# Antibody side chains against an acyl carrier protein

The binder, an antibody Fv, covers a patch of helices and loops on an acyl carrier protein from Bacillaceae. Aspartates and glutamates crowd this surface, interspersed with hydrophobic, polar and basic residues.

Target sequence: MILKDSLIELLADILEIETSDIDFQEELSELENWDSVNSLRILTHIEDEFNIRLSMEEYSNIQRINELSELIEKMSNY

Starting Fv: VH: QVQLVQSGAEVKKPGASVKVSCKAFGYNFTKHRMHWVRQAPGQGLEWVGWIGKKSGKTRYAQKFQGRVTMTRDTSISTAYMELSRLRSDDTAVYYCARLPVYLDASQASWGQGTMVTVSS VL: DIQMTQSPSSVSASVGDRVTIACQASQYISDYLNWYQQRPGKAPQLLIYAASNLVSGVPSRFSGSGSGTDFTLTINSLQPEDFATYYCQQDYSELSTFGGGTKLEIK

Here is the predicted structure of the unmutated complex.
């Protein structure tokens, strides 16, 4: 819950969308303003917010928002 | 206020098709998935599928693959579900619904339902 | 598809009782589970989303818990208006599914 709350706020802020626009079962590419620049901004902010490091390979393989949330949760438990 | 208004009841023969409409009011129709759920008389809820937001992508329950088509007309905020090759066990109330997203359930809403009766 | 198994299929209880309804997923769904109440002749209504979040306006006697595969809906101090059928629904997979339902009858 708290991790998902933080991720939603981060996505909404960077993509300049409402938190209600974020559907964890849809693909990241379905979000407004999702592009390569914002994807990198999101990666950087995730690493800072959650104090983790994500490989570009792992990150680039993420399709859906819930997959991203699970990856962050997995990496945060280390 | 989110409101979903569905087309009226239909009576069909086996082998025919039915197309149910769902007009949305009170929100940005293209920003949320629209679900279709059916309920046979005296039975539980059965998820049929959804149509997505930005791309209009669809996902269907395996049971309905090849028989269901979900479409939309964004200019009139209307979603459609077409079910083909109807059988008597397709007799059900068909609902459209905006279901909750993870942190926002304030806009969850169900249509009034459309009874589809398939009889010989 | 992820199968959702609800138990019991029906329950009879008295006003004031505490009722617990279980929902089990065939595979991991995190907390992407919703609970609905359906009164006879009406469309379902959302009670709880994301396993434990109570919808605004739903009485506090309703609560949800669980994560992963095992979830519960609890109704404390059952009221006459709680006579209904209750459904769980997972929205973890792109292919959502509902449980079979639990019919709650008030004695």

Binder residues are marked HC (heavy chain) or LC (light chain), and unmarked residues belong to the target. Numbering runs sequentially along each chain. All structures and binding effects here are computed rather than measured, so experiments might disagree. Each mutant is built on, and compared with, the best design so far, called the template.

## 1. HC Y102G

In the HC Y102G mutant, the binder's predicted hold on the target is weaker. This CDR-H3 tyrosine rests against M1, K4 and F24. Glycine removes the ring and frees the backbone, either of which could hurt, but the mutant yields no reliable structure to inspect. The tyrosine stays.

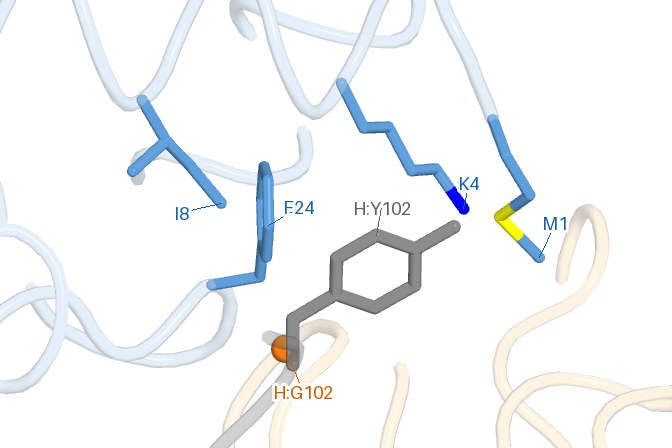
HC Y102G, with the old side chain in gray, the new residue in orange and target M1, K4, I8 and F24 in blue. Only one of the repeated predictions is pictured each time, with dashes for its possible hydrogen bonds; only those that persist from model to model count as bonds in the text.

## 2. LC Y28K

The model's output for LC Y28K is essentially unaltered binding. The CDR-L1 tyrosine only grazes E70, and lysine finds no lasting partner. Simply adding positive charge near an acidic surface appears insufficient, and the swap is not kept.

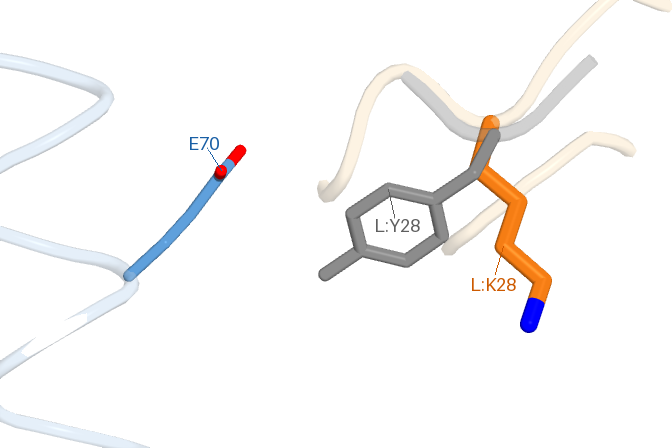
LC Y28K with target E70.

## 3. LC D91S

With LC D91S, the binder is predicted to bind more tightly. The CDR-L3 aspartate lies against Q25 and hydrogen-bonds to it through the backbone, but also holds a negative charge near D23. Serine keeps only a faint touch on Q25, so relief of repulsion probably outweighs the lost contact. Elsewhere, HC Y102 reaches I8 and LC E94 forms a salt bridge with R64. This mutant becomes the template.

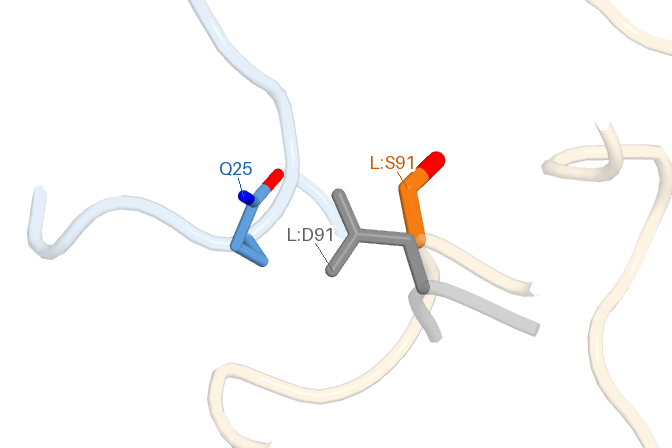
LC D91S with target Q25.

## 4. LC S30I + LC Y32I

Computed binding by the LC S30I + LC Y32I mutant trails far behind the template's. In CDR-L1, the serine hydrogen-bonds to K4, while the tyrosine nestles against K4, F24 and N66. Isoleucine offers neither a hydroxyl nor a flat ring. The mutant cannot be placed reliably on the target, and neither swap can be blamed alone. Both are dropped.

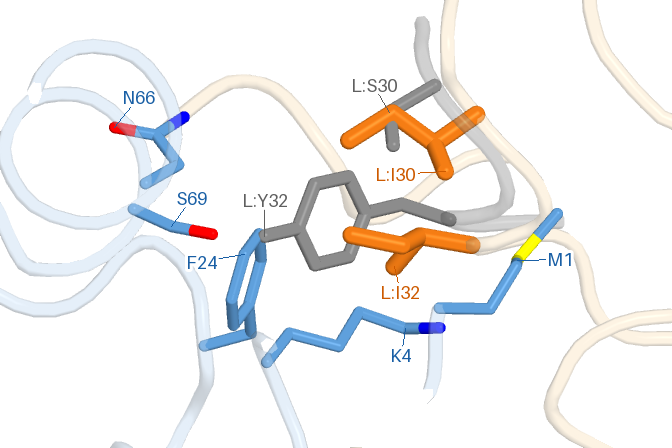
LC S30I + LC Y32I with target K4, F24 and N66.

## 5. HC S55H

HC S55H is worth a look because it impairs predicted binding. The CDR-H2 serine merely brushes E30, and the mutant's placement is uncertain, so contacts do not explain the loss. A bulkier ring may fit this loop poorly. Serine remains.

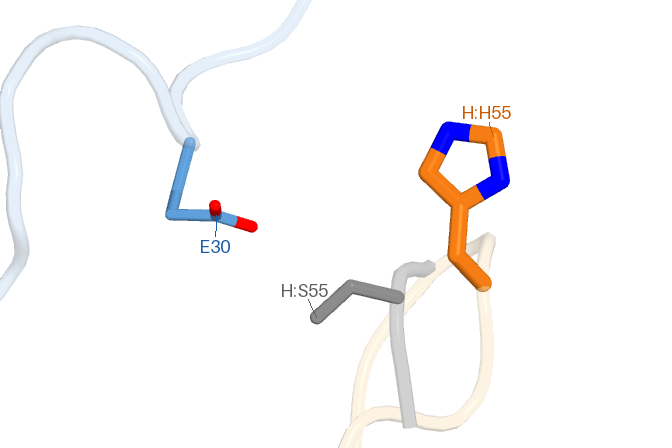
HC S55H with target E30.

## 6. HC R59Y

With HC R59Y, modelled binding stays about where it was. The CDR-H2 arginine sits near the like-charged R64, whereas tyrosine leans on R64 and hydrogen-bonds to it and to E27. That looks favorable, but HC Y102 loses touch with I8, perhaps offsetting the benefit. The template is unchanged.

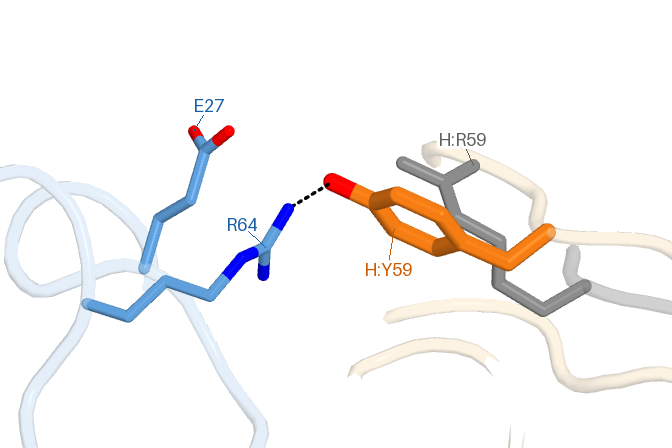
HC R59Y with target E27 and R64.

## 7. LC Y92K

In the LC Y92K mutant, the expected hold on the target is much the same. The CDR-L3 tyrosine lies against E70 and hydrogen-bonds to it. Lysine makes a salt bridge there instead, and the backbone hydrogen bond to N66 persists. One polar link seems to substitute for the other, and the template keeps its tyrosine.

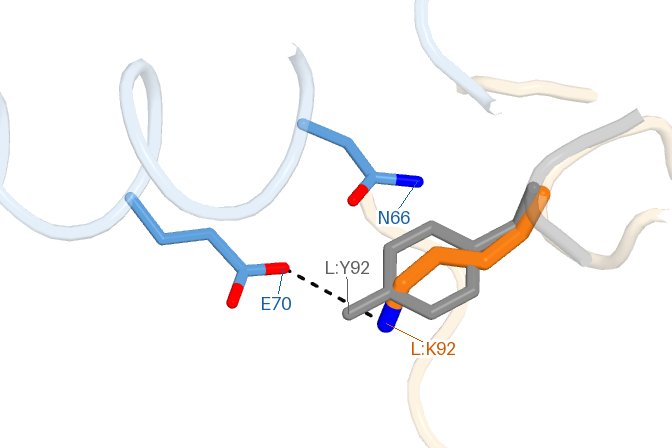
LC Y92K with target N66 and E70.

## 8. LC N53R

For LC N53R, the model reports greatly improved binding. The CDR-L2 asparagine has no stable partner, but the longer, positive arginine reaches D5 on a target helix and forms a salt bridge. HC R33 also pairs with E26. Unlike the lysine in mutant 2, this added charge meets a carboxylate, which probably explains the gain. The swap joins the template.

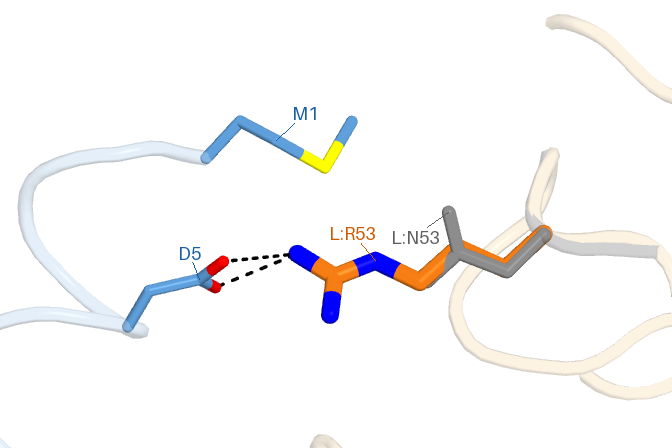
LC N53R with target M1 and D5.

## 9. LC R53I

With LC R53I, the binder is predicted to bind much more loosely. Isoleucine settles against M1 but cannot pair with D5, and the bridge from HC R33 to E26 also disappears. Hydrophobic contact seems a poor exchange for charge pairing here, so arginine stays.

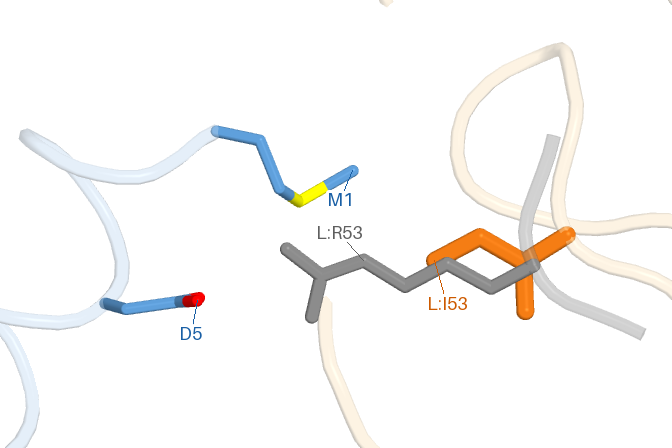
LC R53I with target M1 and D5.

## 10. LC E94Q

Computed binding by the LC E94Q mutant resembles that of the template. The CDR-L3 glutamate forms a salt bridge with R64, whereas neutral glutamine rests on Q25 and hydrogen-bonds to its backbone. The trade appears even and is not carried forward.

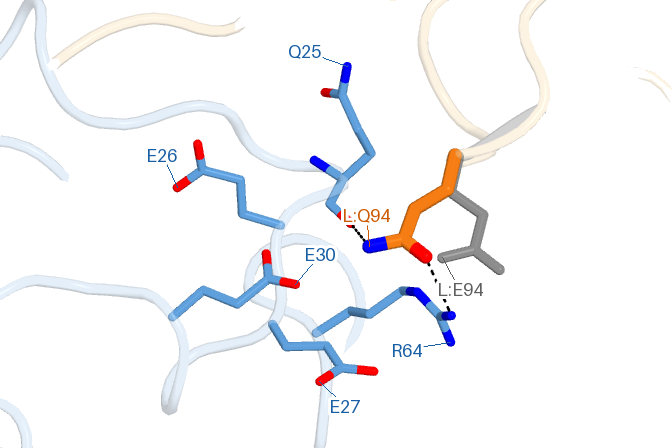
LC E94Q with target Q25, E27 and R64.

## 11. HC H32L

HC H32L deserves attention because it reduces predicted binding. The CDR-H1 histidine sits against S20 and hydrogen-bonds to its backbone. Leucine has no polar group for that bond and hardly reaches S20. Salt bridges from HC K31 to E32 and from HC R33 to E26 also vanish, suggesting that histidine helps position its loop. It is retained.

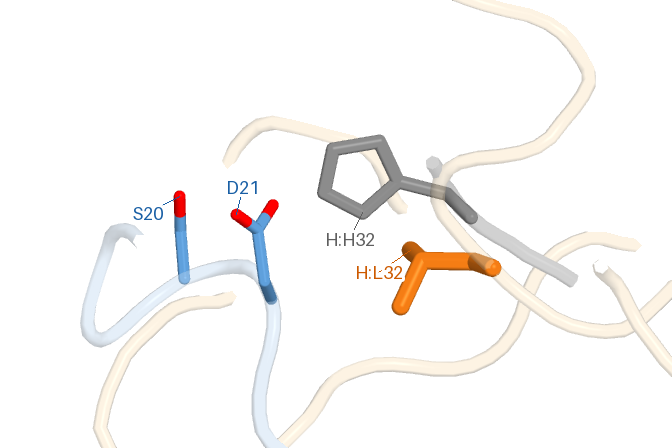
HC H32L with target S20 and D21.

## 12. HC K57R

With HC K57R, modelled binding goes down. Lysine and arginine at this CDR-H2 position each form salt bridges with E27 and E30, so the local contacts do not explain the drop. HC R33 loses its bridge to E26, though that need not be the cause. The template keeps lysine.

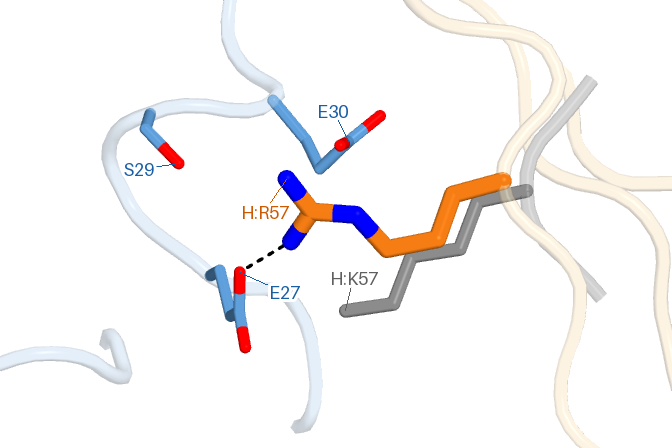
HC K57R with target E27, S29 and E30.

## 13. LC Y92L

In the LC Y92L mutant, the predicted hold on the target is far weaker. Leucine preserves the backbone hydrogen bond to N66 and lies against that residue, but leaves E70 behind. HC H32 and HC V101 also lose their packing against S20. Since tyrosine and lysine perform alike here, a polar partner for E70 probably matters more than a ring. The swap is dropped.

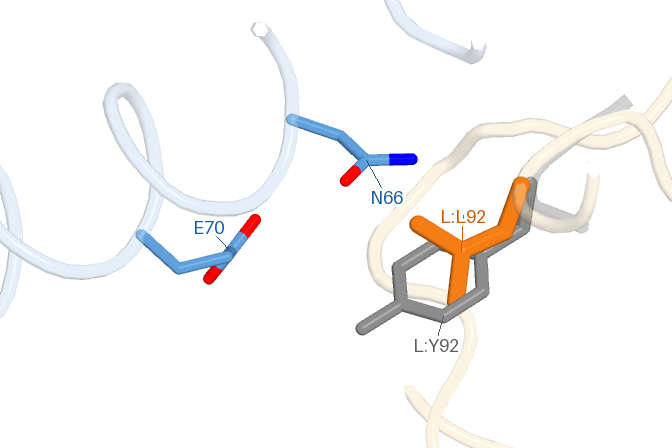
LC Y92L with target N66 and E70.

## 14. HC L103Y + LC S93A

The model's output for HC L103Y + LC S93A is impaired binding. In CDR-H3, tyrosine covers D5, I8 and T19 as leucine does, and adds a hydrogen bond to E9. In CDR-L3, alanine makes a backbone hydrogen bond to Q25, which serine only skims. HC Y102 loses contact with I8, possibly through crowding, but the contacts give no clear explanation and neither swap is tested alone. The template stands.

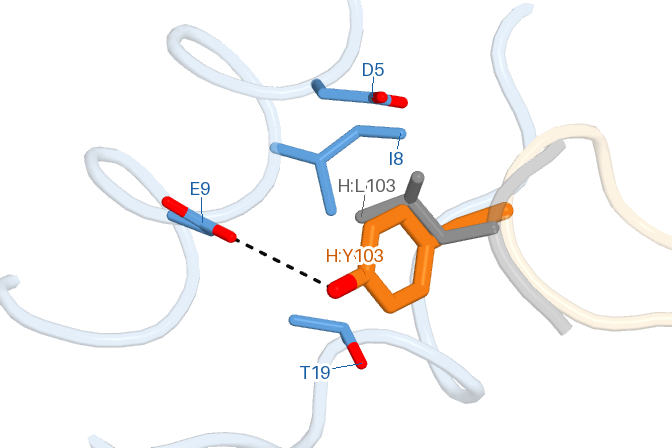
HC L103Y with target D5, I8, E9 and T19.

## 15. LC R53Y

With LC R53Y, the binder is expected to bind far more loosely. Tyrosine gives up the salt bridge to D5 for a glancing contact with M1. Asparagine, isoleucine and tyrosine all fall well short of arginine, which points to charge and reach over mere bulk. Arginine remains.

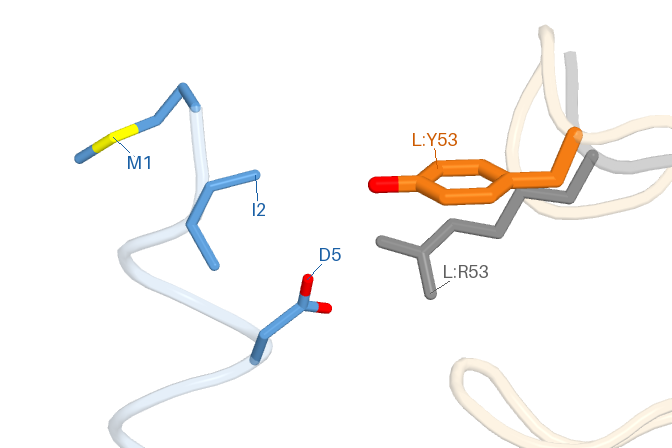
LC R53Y with target M1, I2 and D5.

## 16. HC R33T + HC K53N

Computed binding by the HC R33T + HC K53N mutant falls far below the template's. The CDR-H1 arginine and CDR-H2 lysine each pair with E26, and the lysine also hydrogen-bonds to the D21 backbone. Threonine still touches E26, but asparagine loses hold of the target. Stripping E26 of its positive partners is a likely cause, although each swap's share is unknown. Neither is kept.

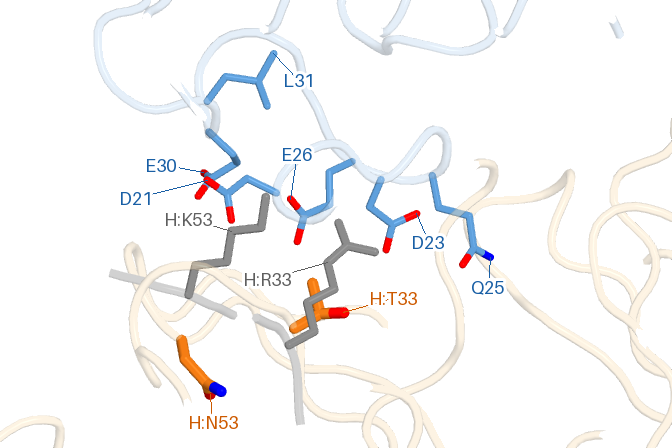
HC R33T + HC K53N with target D21, Q25 and E26.

## 17. LC Y92K + LC S96Y

LC Y92K + LC S96Y is worth a look because it improves predicted binding. Lysine again replaces the hydrogen bond to E70 with a salt bridge. Farther along CDR-L3, an unengaged serine becomes a tyrosine that lies against Q25 and hydrogen-bonds to D23 and Q25. HC Y102 gains a backbone hydrogen bond to D23, while HC R33 loses its bridge to E26.

Because LC Y92K alone makes little difference on an earlier template, LC S96Y is the likelier source of the gain, though the swaps may cooperate. Both enter the template.

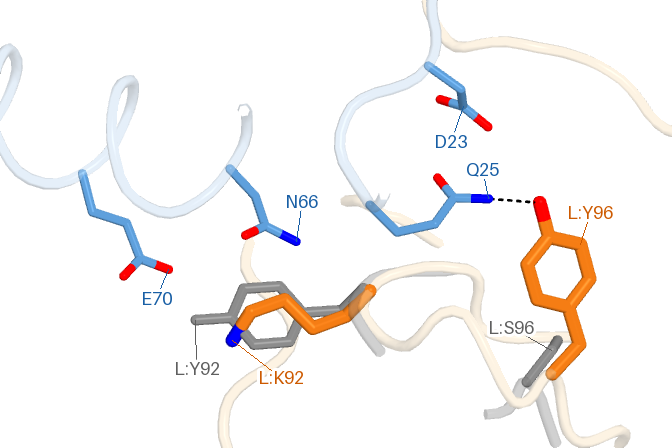
LC Y92K + LC S96Y with target D23, Q25, N66 and E70.

## The resulting design

Mutant 17 is the best of the series, carrying LC N53R + LC D91S + LC Y92K + LC S96Y. Its predicted binding is far better than that of the starting Fv, and its interface is modelled with confidence.

Final Fv: VH: QVQLVQSGAEVKKPGASVKVSCKAFGYNFTKHRMHWVRQAPGQGLEWVGWIGKKSGKTRYAQKFQGRVTMTRDTSISTAYMELSRLRSDDTAVYYCARLPVYLDASQASWGQGTMVTVSS VL: DIQMTQSPSSVSASVGDRVTIACQASQYISDYLNWYQQRPGKAPQLLIYAASRLVSGVPSRFSGSGSGTDFTLTINSLQPEDFATYYCQQSKSELYTFGGGTKLEIK

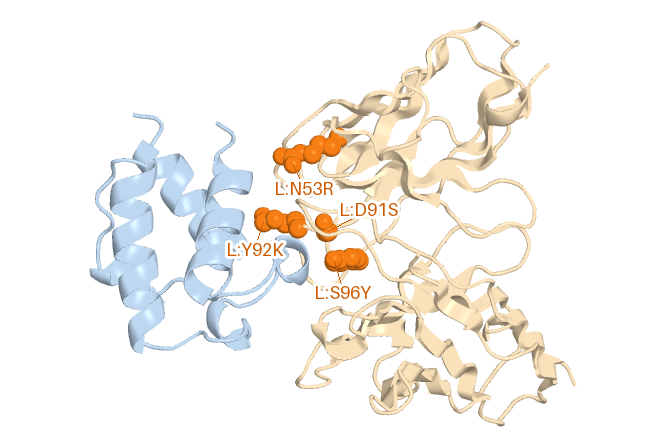
The final complex, with the target in pale blue, the binder in pale orange and the side chains that differ from the start as orange spheres.

## What this target wants from a binder

The predictions favor positive side chains that reach particular carboxylates. The clearest case is LC R53 opposite D5. They also favor keeping HC R33 and HC K53 together near E26, and lysine over arginine at HC 57, facing E27.

In CDR-L3, the preferred residues are a small, neutral serine at LC 91 and a tyrosine or lysine at LC 92 that can bond to E70. Tyrosine at LC 96 probably helps by reaching D23 and Q25. Elsewhere, the predictions support the ring of HC Y102 against K4 and F24, and a hydrogen-bonding histidine at HC 32 beside S20. Keeping LC S30 and LC Y32 near K4, and HC L103 against I8, also looks favorable, though that evidence comes only from paired swaps.

The predictions argue against a negative charge beside D23, uncharged replacements for LC R53, leucine where a polar side chain meets S20 or E70, and histidine at HC 55. Extra contacts alone do not guarantee better modelled binding, and added positive charge appears to help only when it has a partner within reach.